# Mutating a nanobody against a DUF424 family protein

The starting design is a 112-residue nanobody that sits across a helix and neighbouring strands of its target, a DUF424 family protein from a Candidatus Woesearchaeota archaeon. All structures here are computed, and every effect comes from comparing predicted interfaces rather than from measurement.

Target sequence: MNIKIHKTKFSTTVALCDSNLIGKILKDKNPEIKLSERFYKGEDLSEEKVIAILKGANSTNIVGEKSIRIALKAGVIDKENIRKIKGVPFAISIAL

Starting nanobody: EVQLVESGGGLVQAGGSLRLSCVASGISLDDDILAWYRQPPGNERDWVATIVYDRKTYADSVKGRFTVSRDNAKNTLYLQMNSLEPEDTATYYCWDYKGDIWGQGTLVTVSS

Predicted structure:
Amino acid sequence: MNIKIHKTKFSTTVALCDSNLIGKILKDKNPEIKLSERFYKGEDLSEEKVIAILKGANSTNIVGEKSIRIALKAGVIDKENIRKIKGVPFAISIAL
Amino acid sequence: EVQLVESGGGLVQAGGSLRLSCVASGISLDDDILAWYRQPPGNERDWVATIVYDRKTYADSVKGRFTVSRDNAKNTLYLQMNSLEPEDTATYYCWDYKGDIWGQGTLVTVSS
């Protein structure tokens, strides 16, 4: 799984994306969404390690079928929060 | 050489408490993502707790009973386990993100 960790002084944002989607443009009628390497491309880690990182994150940005499955398993997103663009599932979560 | 060494496991009766330690050498745990996992006998390794900065999160099965903490001066990660149940029987591992290294594990056995 491709995971990128964005740290600030006080918070972490975790981008989890299926590796085959990085760099693609998901075009819909209104917004284009680019899955840029700067935001999404990080390290390849196993599912068990990804779960620990997701659980520690202040916010998550999850794109792709495999990434969504893992994020659901980790409990950081709910099925009701999953959206699709051009058939690609994605979700964003924020811990308050 | 980077190493993580878990300790503090043992045999305890249900309702009891144990404190696990994970001492790091060759790497500083400062500004790291640290986690505890456990592997019950004959089962897959499961996530238990994560600490990042001051944020602590827990698996539902241990929430309210376990507390993760760290002491940066001693380069040590802790897991305080209270109200232990037989289902907590497992080998407990620590993991650090920066080194991507596991410890050797410490066995916890909870008897009824």

Numbering runs sequentially along each chain, with no antibody scheme. The nanobody's framework residues Y37, R45, W47 and W102 line the target helix around E48, K49, A52 and K55. In CDR3, W95 and D100 meet the target's K49, while Y97 covers its I5, E43, L45 and I53. CDR1 and CDR2 reach the target's K7 through D31 and Y53.

Mutations are always in the nanobody, and each variant is built on and compared with the incumbent, the best design so far.

## R55F

Does R55F make binding tighter, looser or the same? About the same, by prediction, so the incumbent stays. The CDR2 arginine only grazes the target's G56, A57, N58 and A95. Phenylalanine settles against G56, and the nanobody's Y53 gains contacts with target K7 and K9, without a clear net benefit.

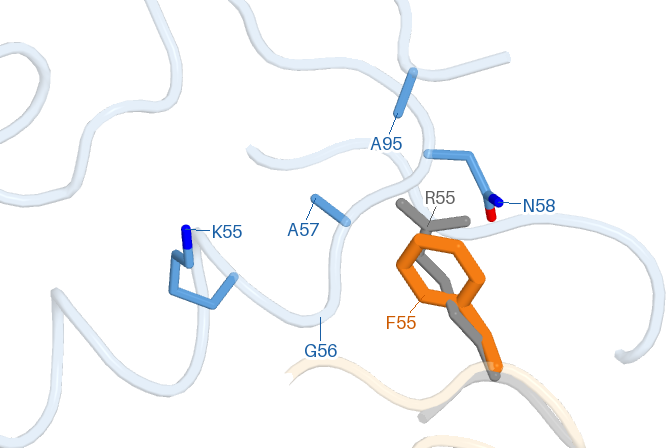
R55F near target K55, G56, A57, N58 and A95, with the old side chain gray, the new one orange and target residues blue. These views use one predicted model apiece and draw its polar contacts as dashes; the text follows the consensus of the predictions, so the two can differ.

## V52P

Is V52P a help, a hindrance or neither? A predicted hindrance. This CDR2 valine brushes the target's T12 and G56. Proline sits more firmly against G56, but the nanobody's I33 loses target I53, suggesting that the rigid ring shifts its neighbours.

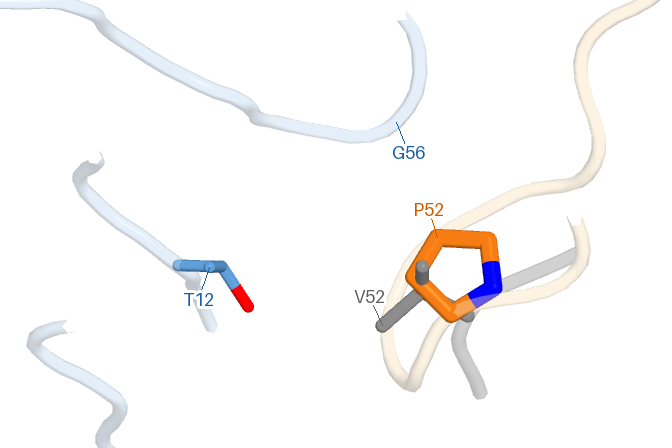
V52P beside target T12 and G56.

## W95I and D100Y

Do W95I and D100Y together improve affinity? No, predicted affinity drops sharply, and the variant cannot be placed reliably. In CDR3, tryptophan lay against the target's K49 and I53, and aspartate formed a salt bridge with K49. Both a broad ring and a complementary charge are gone, so neither mutation can be blamed alone.

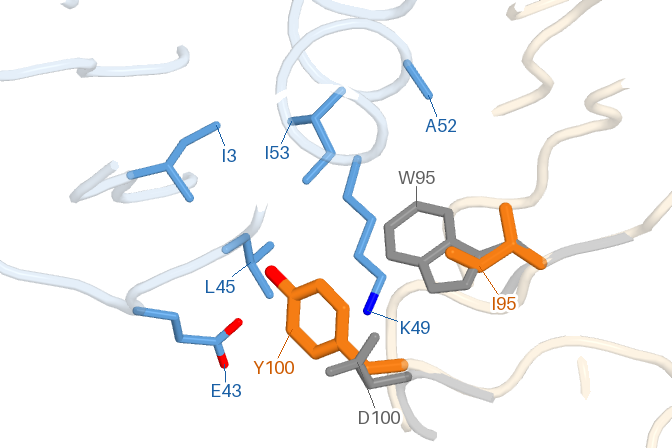
W95I and D100Y laid onto the earlier design's pose, with target E43, L45, K49, A52 and I53.

## Y97P

Does Y97P disrupt association with the target? Yes, severely in the prediction, which finds no dependable binding arrangement. The tyrosine spanned target I5, E43, L45 and I53. Proline cannot cover that largely hydrophobic patch and may also distort CDR3.

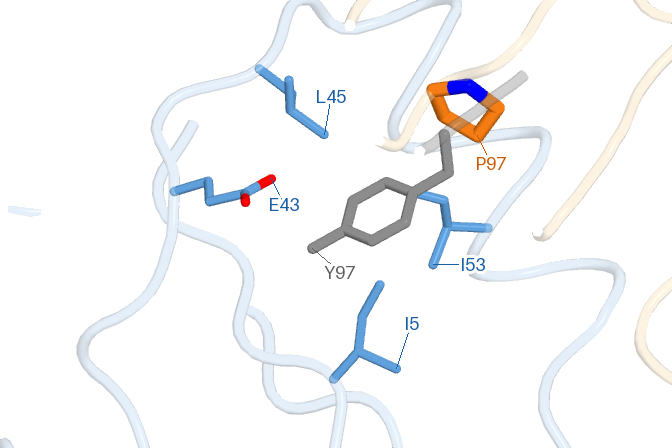
Y97P laid onto the earlier design's pose, with target I5, E43, L45 and I53.

## I33A and Y53F

What is the verdict on I33A with Y53F? Looser predicted binding. In CDR1, alanine hardly reaches the target's I5 and I53, which isoleucine pressed against. Phenylalanine keeps the tyrosine's contact with target K7 and adds I5 and T12. CDR3 gains contacts too, but the nanobody's D31 loses its backbone hydrogen bond to K7. The shorter side chain at 33 is a plausible cause, though this pair cannot isolate it.

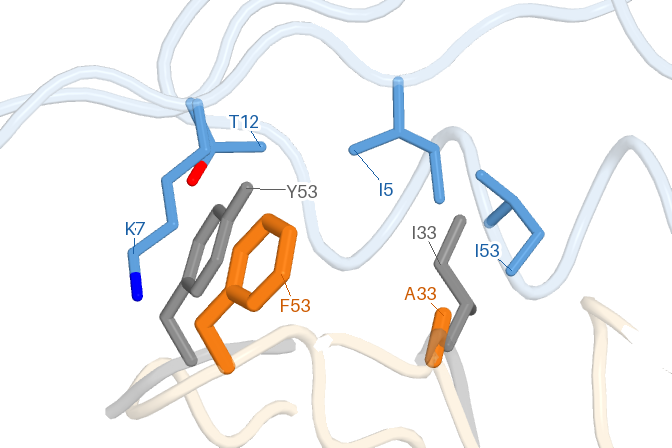
I33A and Y53F with target I5, K7, T12 and I53, the old binder laid onto the new pose.

## D32G

Does D32G help or hinder? It hinders modelled binding. The CDR1 aspartate only skims target K7, and glycine makes no lasting contact. The nanobody's I33 also slips off target I53, so a more flexible loop may hold its neighbour less well.

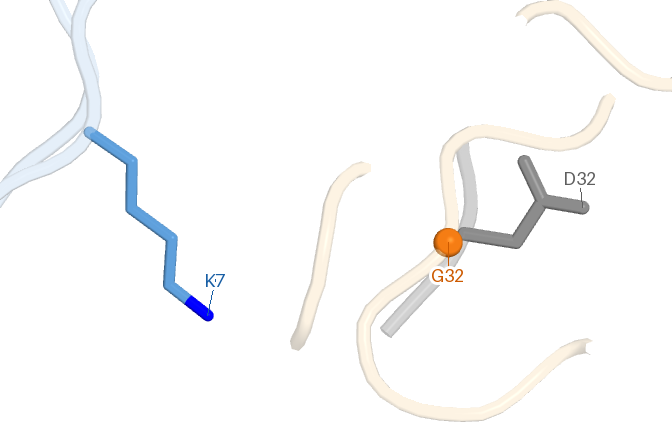
D32G near target K7.

## Y53L

Does Y53L improve affinity? Yes, predicted affinity rises, and this variant becomes the incumbent. Tyrosine rested against the target's K7, whereas leucine reaches F10 and S11 as well. A smaller side chain seems to fit this turn of the target better.

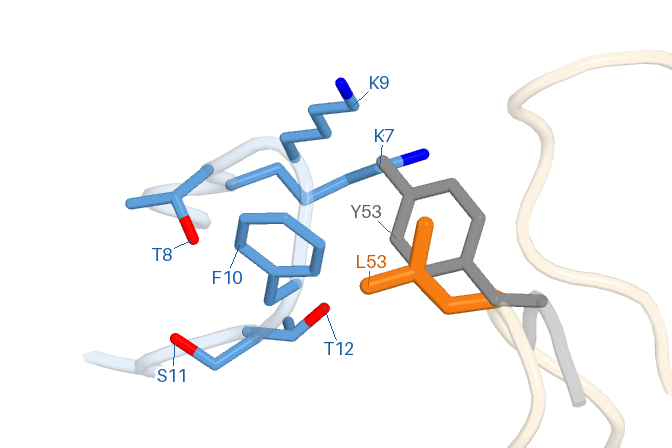
Y53L beside the target stretch from K7 to T12.

## D31W

Does D31W disrupt association? Yes, the computed association is much weaker. Tryptophan keeps the backbone hydrogen bond to target K7 and adds contact with T8 and K9, but gives up the aspartate's salt bridge to K7. A bulky neutral ring seems a poor substitute for an acid beside these lysines.

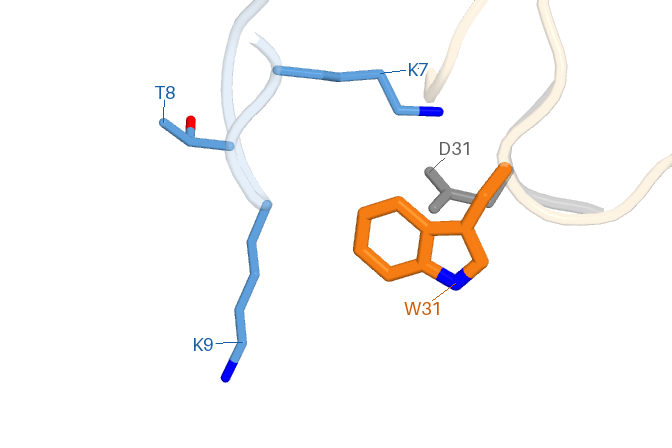
D31W beside target K7, T8 and K9.

## R55M

Is binding tighter, looser or unchanged with R55M? Far looser, the model predicts. Arginine lightly touches the target from K55 to N58 and at A95 and L96, while methionine lies against G56 and N58. These contacts do not explain so large a loss, particularly as phenylalanine was tolerated earlier.

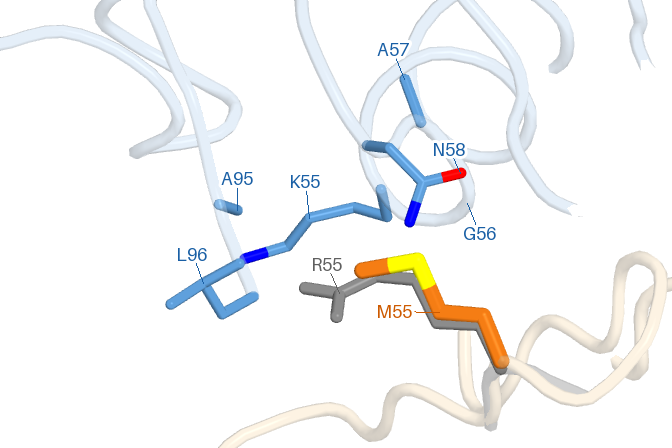
R55M with target K55, G56, A57, N58, A95 and L96.

## I33V

Is I33V a help or a hindrance? A hindrance, as modelled. Valine is just one carbon smaller, yet it only grazes target I5 and I53. The nanobody's W95 picks up target L45, but Y97 loses a hydrogen bond it has with target E43 in the incumbent. This hydrophobic spot appears to need isoleucine's reach.

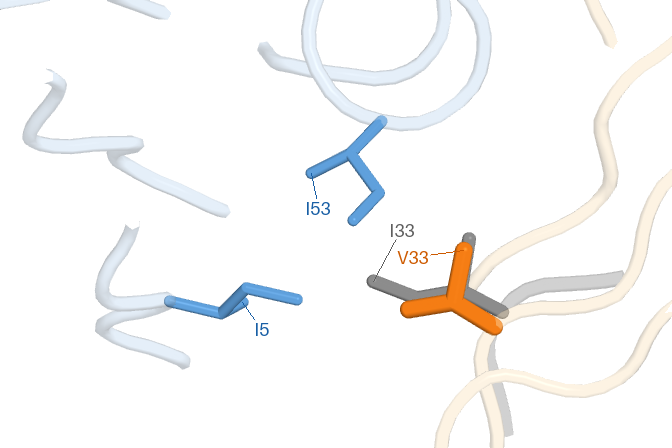
I33V facing target I5 and I53.

## D32S and V52N

Do D32S and V52N improve affinity? Yes, predicted affinity improves, and both pass into the new incumbent. Serine skims target K7 as aspartate did. Asparagine keeps valine's contact with target G56 and adds hydrogen bonds to K7, T12 and the G56 backbone. The nanobody's R55 also bonds to the backbone of target K55, though D31 loses its salt bridge and I33 leaves target I5. The new polar network is the likely benefit, but the mutations are not separated here.

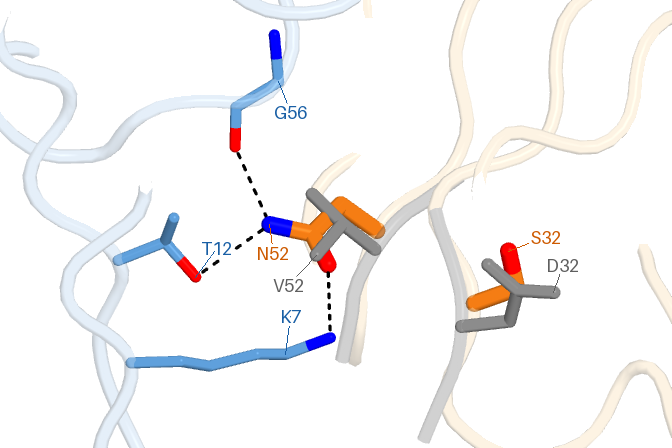
D32S and V52N with target K7, T12 and G56.

## R55Y and W95Y

Do R55Y and W95Y disrupt association? Yes, predicted association falls steeply, with no trustworthy placement on the target. Arginine was bonding to the backbone of target K55 and A57, and tryptophan covered target K49, A52 and I53. Tyrosine offers neither arginine's flexible hydrogen-bond donors nor tryptophan's breadth, so either mutation could be responsible.

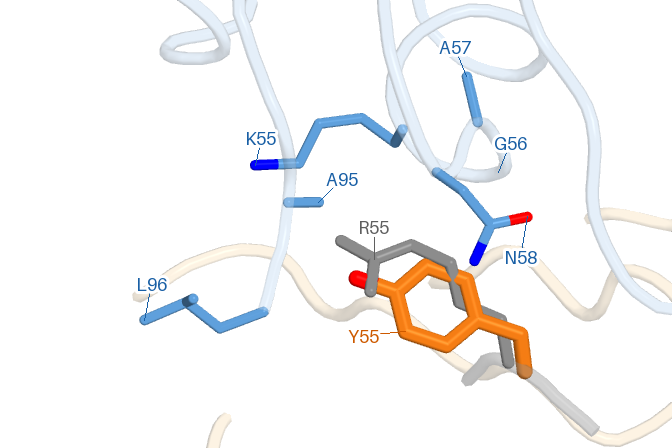
R55Y laid onto the earlier design's pose, near target K55, G56, A57, N58 and A95.

## Y97F

Does Y97F tighten or loosen binding? It is predicted to loosen it. Phenylalanine still covers the target's I5, E43, L45 and I53, but cannot hydrogen-bond to E43, and the nanobody's W95 loses target A52. The tyrosine hydroxyl probably helps anchor CDR3 at the polar edge of this patch.

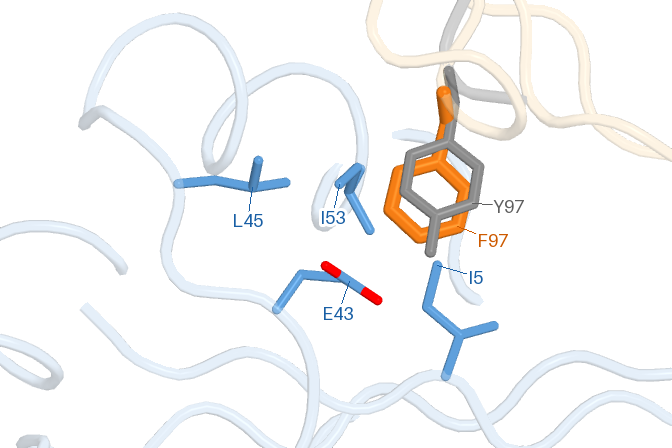
Y97F against target I5, E43, L45 and I53.

## N52A and Y97Q

Are N52A and Y97Q a help, a hindrance or neither? Together they hinder predicted binding. Alanine still touches target G56 but makes none of asparagine's hydrogen bonds. Glutamine keeps target I5 and I53 while letting go of E43 and L45. The nanobody's L53 and R55 also lose contacts, although I33 regains target I5. Both sites give something up, so the cost cannot be divided.

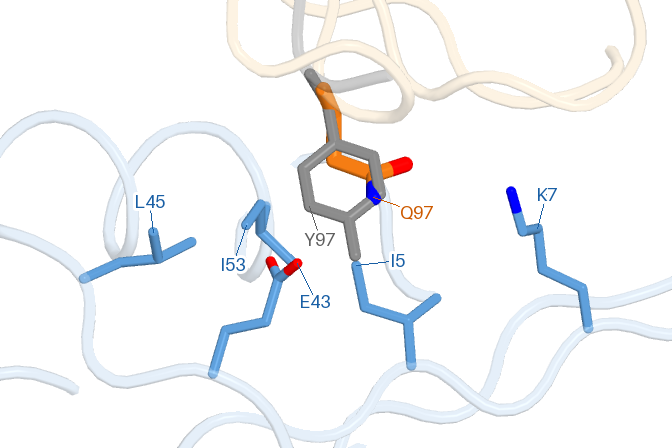
Y97Q with target I5, K7, E43, L45 and I53.

## L53N

Does L53N improve affinity? Yes, computed affinity improves, making this the incumbent. Leucine's contacts with target K7, F10 and S11 give way to a hydrogen bond with K7. The nanobody's D31 loses its backbone bond to that lysine, and T50 its contact with target K55. A compact polar group may suit K7 better, though the contacts alone do not account for the gain.

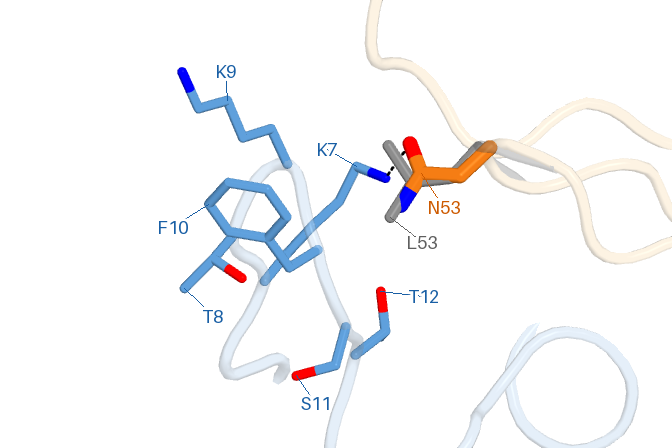
L53N beside the target stretch from K7 to T12.

## R55F with N52 and N53

Does R55F disrupt association in this background? Yes, predicted association weakens. Phenylalanine lies against target G56, A57 and A95 but cannot replace arginine's hydrogen bonds to the K55 and A57 backbone. The nanobody's N53 also loses its bond to target K7, and I33 leaves target I53. The swap was neutral when arginine only grazed the target, and presumably costs more now that it has bonds to lose.

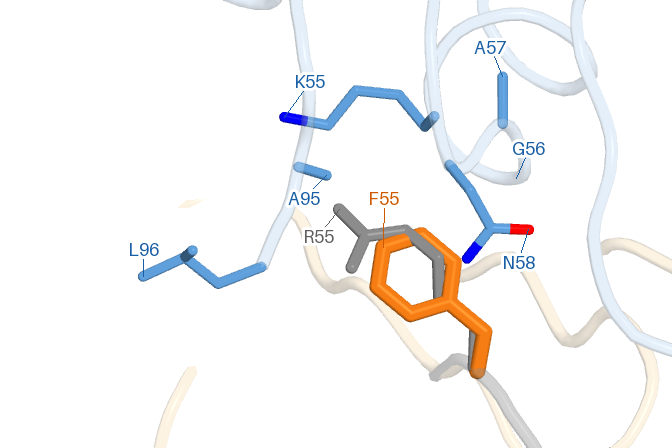
R55F with target K55, G56, A57, N58, A95 and L96.

## N52G

What is the verdict on N52G? Much looser predicted binding, with no reliable placement of the nanobody. Glycine removes the side chain that bonded to target K7, T12 and the G56 backbone, and may make CDR2 floppier. As a lone mutation, it supports a central role for this asparagine.

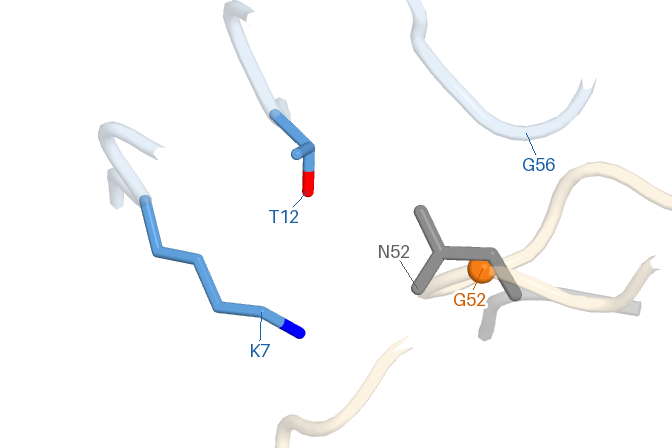
N52G with target K7, T12 and G56.

## I33P

Does I33P help or hinder? It is predicted to hinder greatly. Proline keeps isoleucine's contact with target I53, so the trouble may lie in its constrained backbone. The nanobody's W47 loses target I51, W95 trades target A52 for L45, and R55 loses its bond to the target K55 backbone. D31 regains its backbone bond to target K7, apparently too little to compensate.

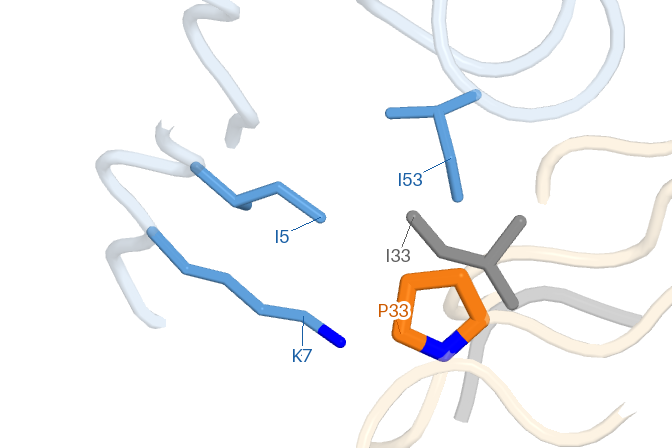
I33P near target I5, K7 and I53.

## What this target wants

The best design is the L53N variant, which differs from the start by D32S, V52N and Y53N. Its interface is modelled with confidence, and it is predicted to bind far better than the starting nanobody.

Final nanobody: EVQLVESGGGLVQAGGSLRLSCVASGISLDDSILAWYRQPPGNERDWVATINNDRKTYADSVKGRFTVSRDNAKNTLYLQMNSLEPEDTATYYCWDYKGDIWGQGTLVTVSS

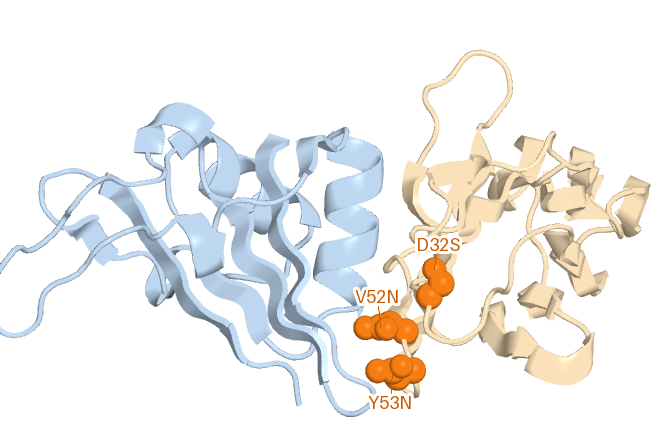
The whole final complex, with the target pale blue, the nanobody pale orange and side chains that differ from the start as orange spheres.

The predictions favor hydrophobic cover for the target's I5, L45 and I53. That means isoleucine at nanobody position 33 and tyrosine at 97, whose hydroxyl also reaches target E43. W95 and D100 look worth keeping against target K49, although they were changed only in paired mutations. The framework's Y37, R45, W47 and W102, with CDR2's T50 and T57, hold the target helix but remain untested.

Around the target's K7, T12 and the end of that helix, the predictions favor hydrogen bonding: compact asparagines at nanobody positions 52 and 53, and arginine at 55 to meet the target backbone. They disfavor proline at 33, 52 or 97, glycine at 32 or 52, tryptophan at 31, a shorter side chain at 33, and a hydrophobic replacement for R55 once its hydrogen bonds have formed.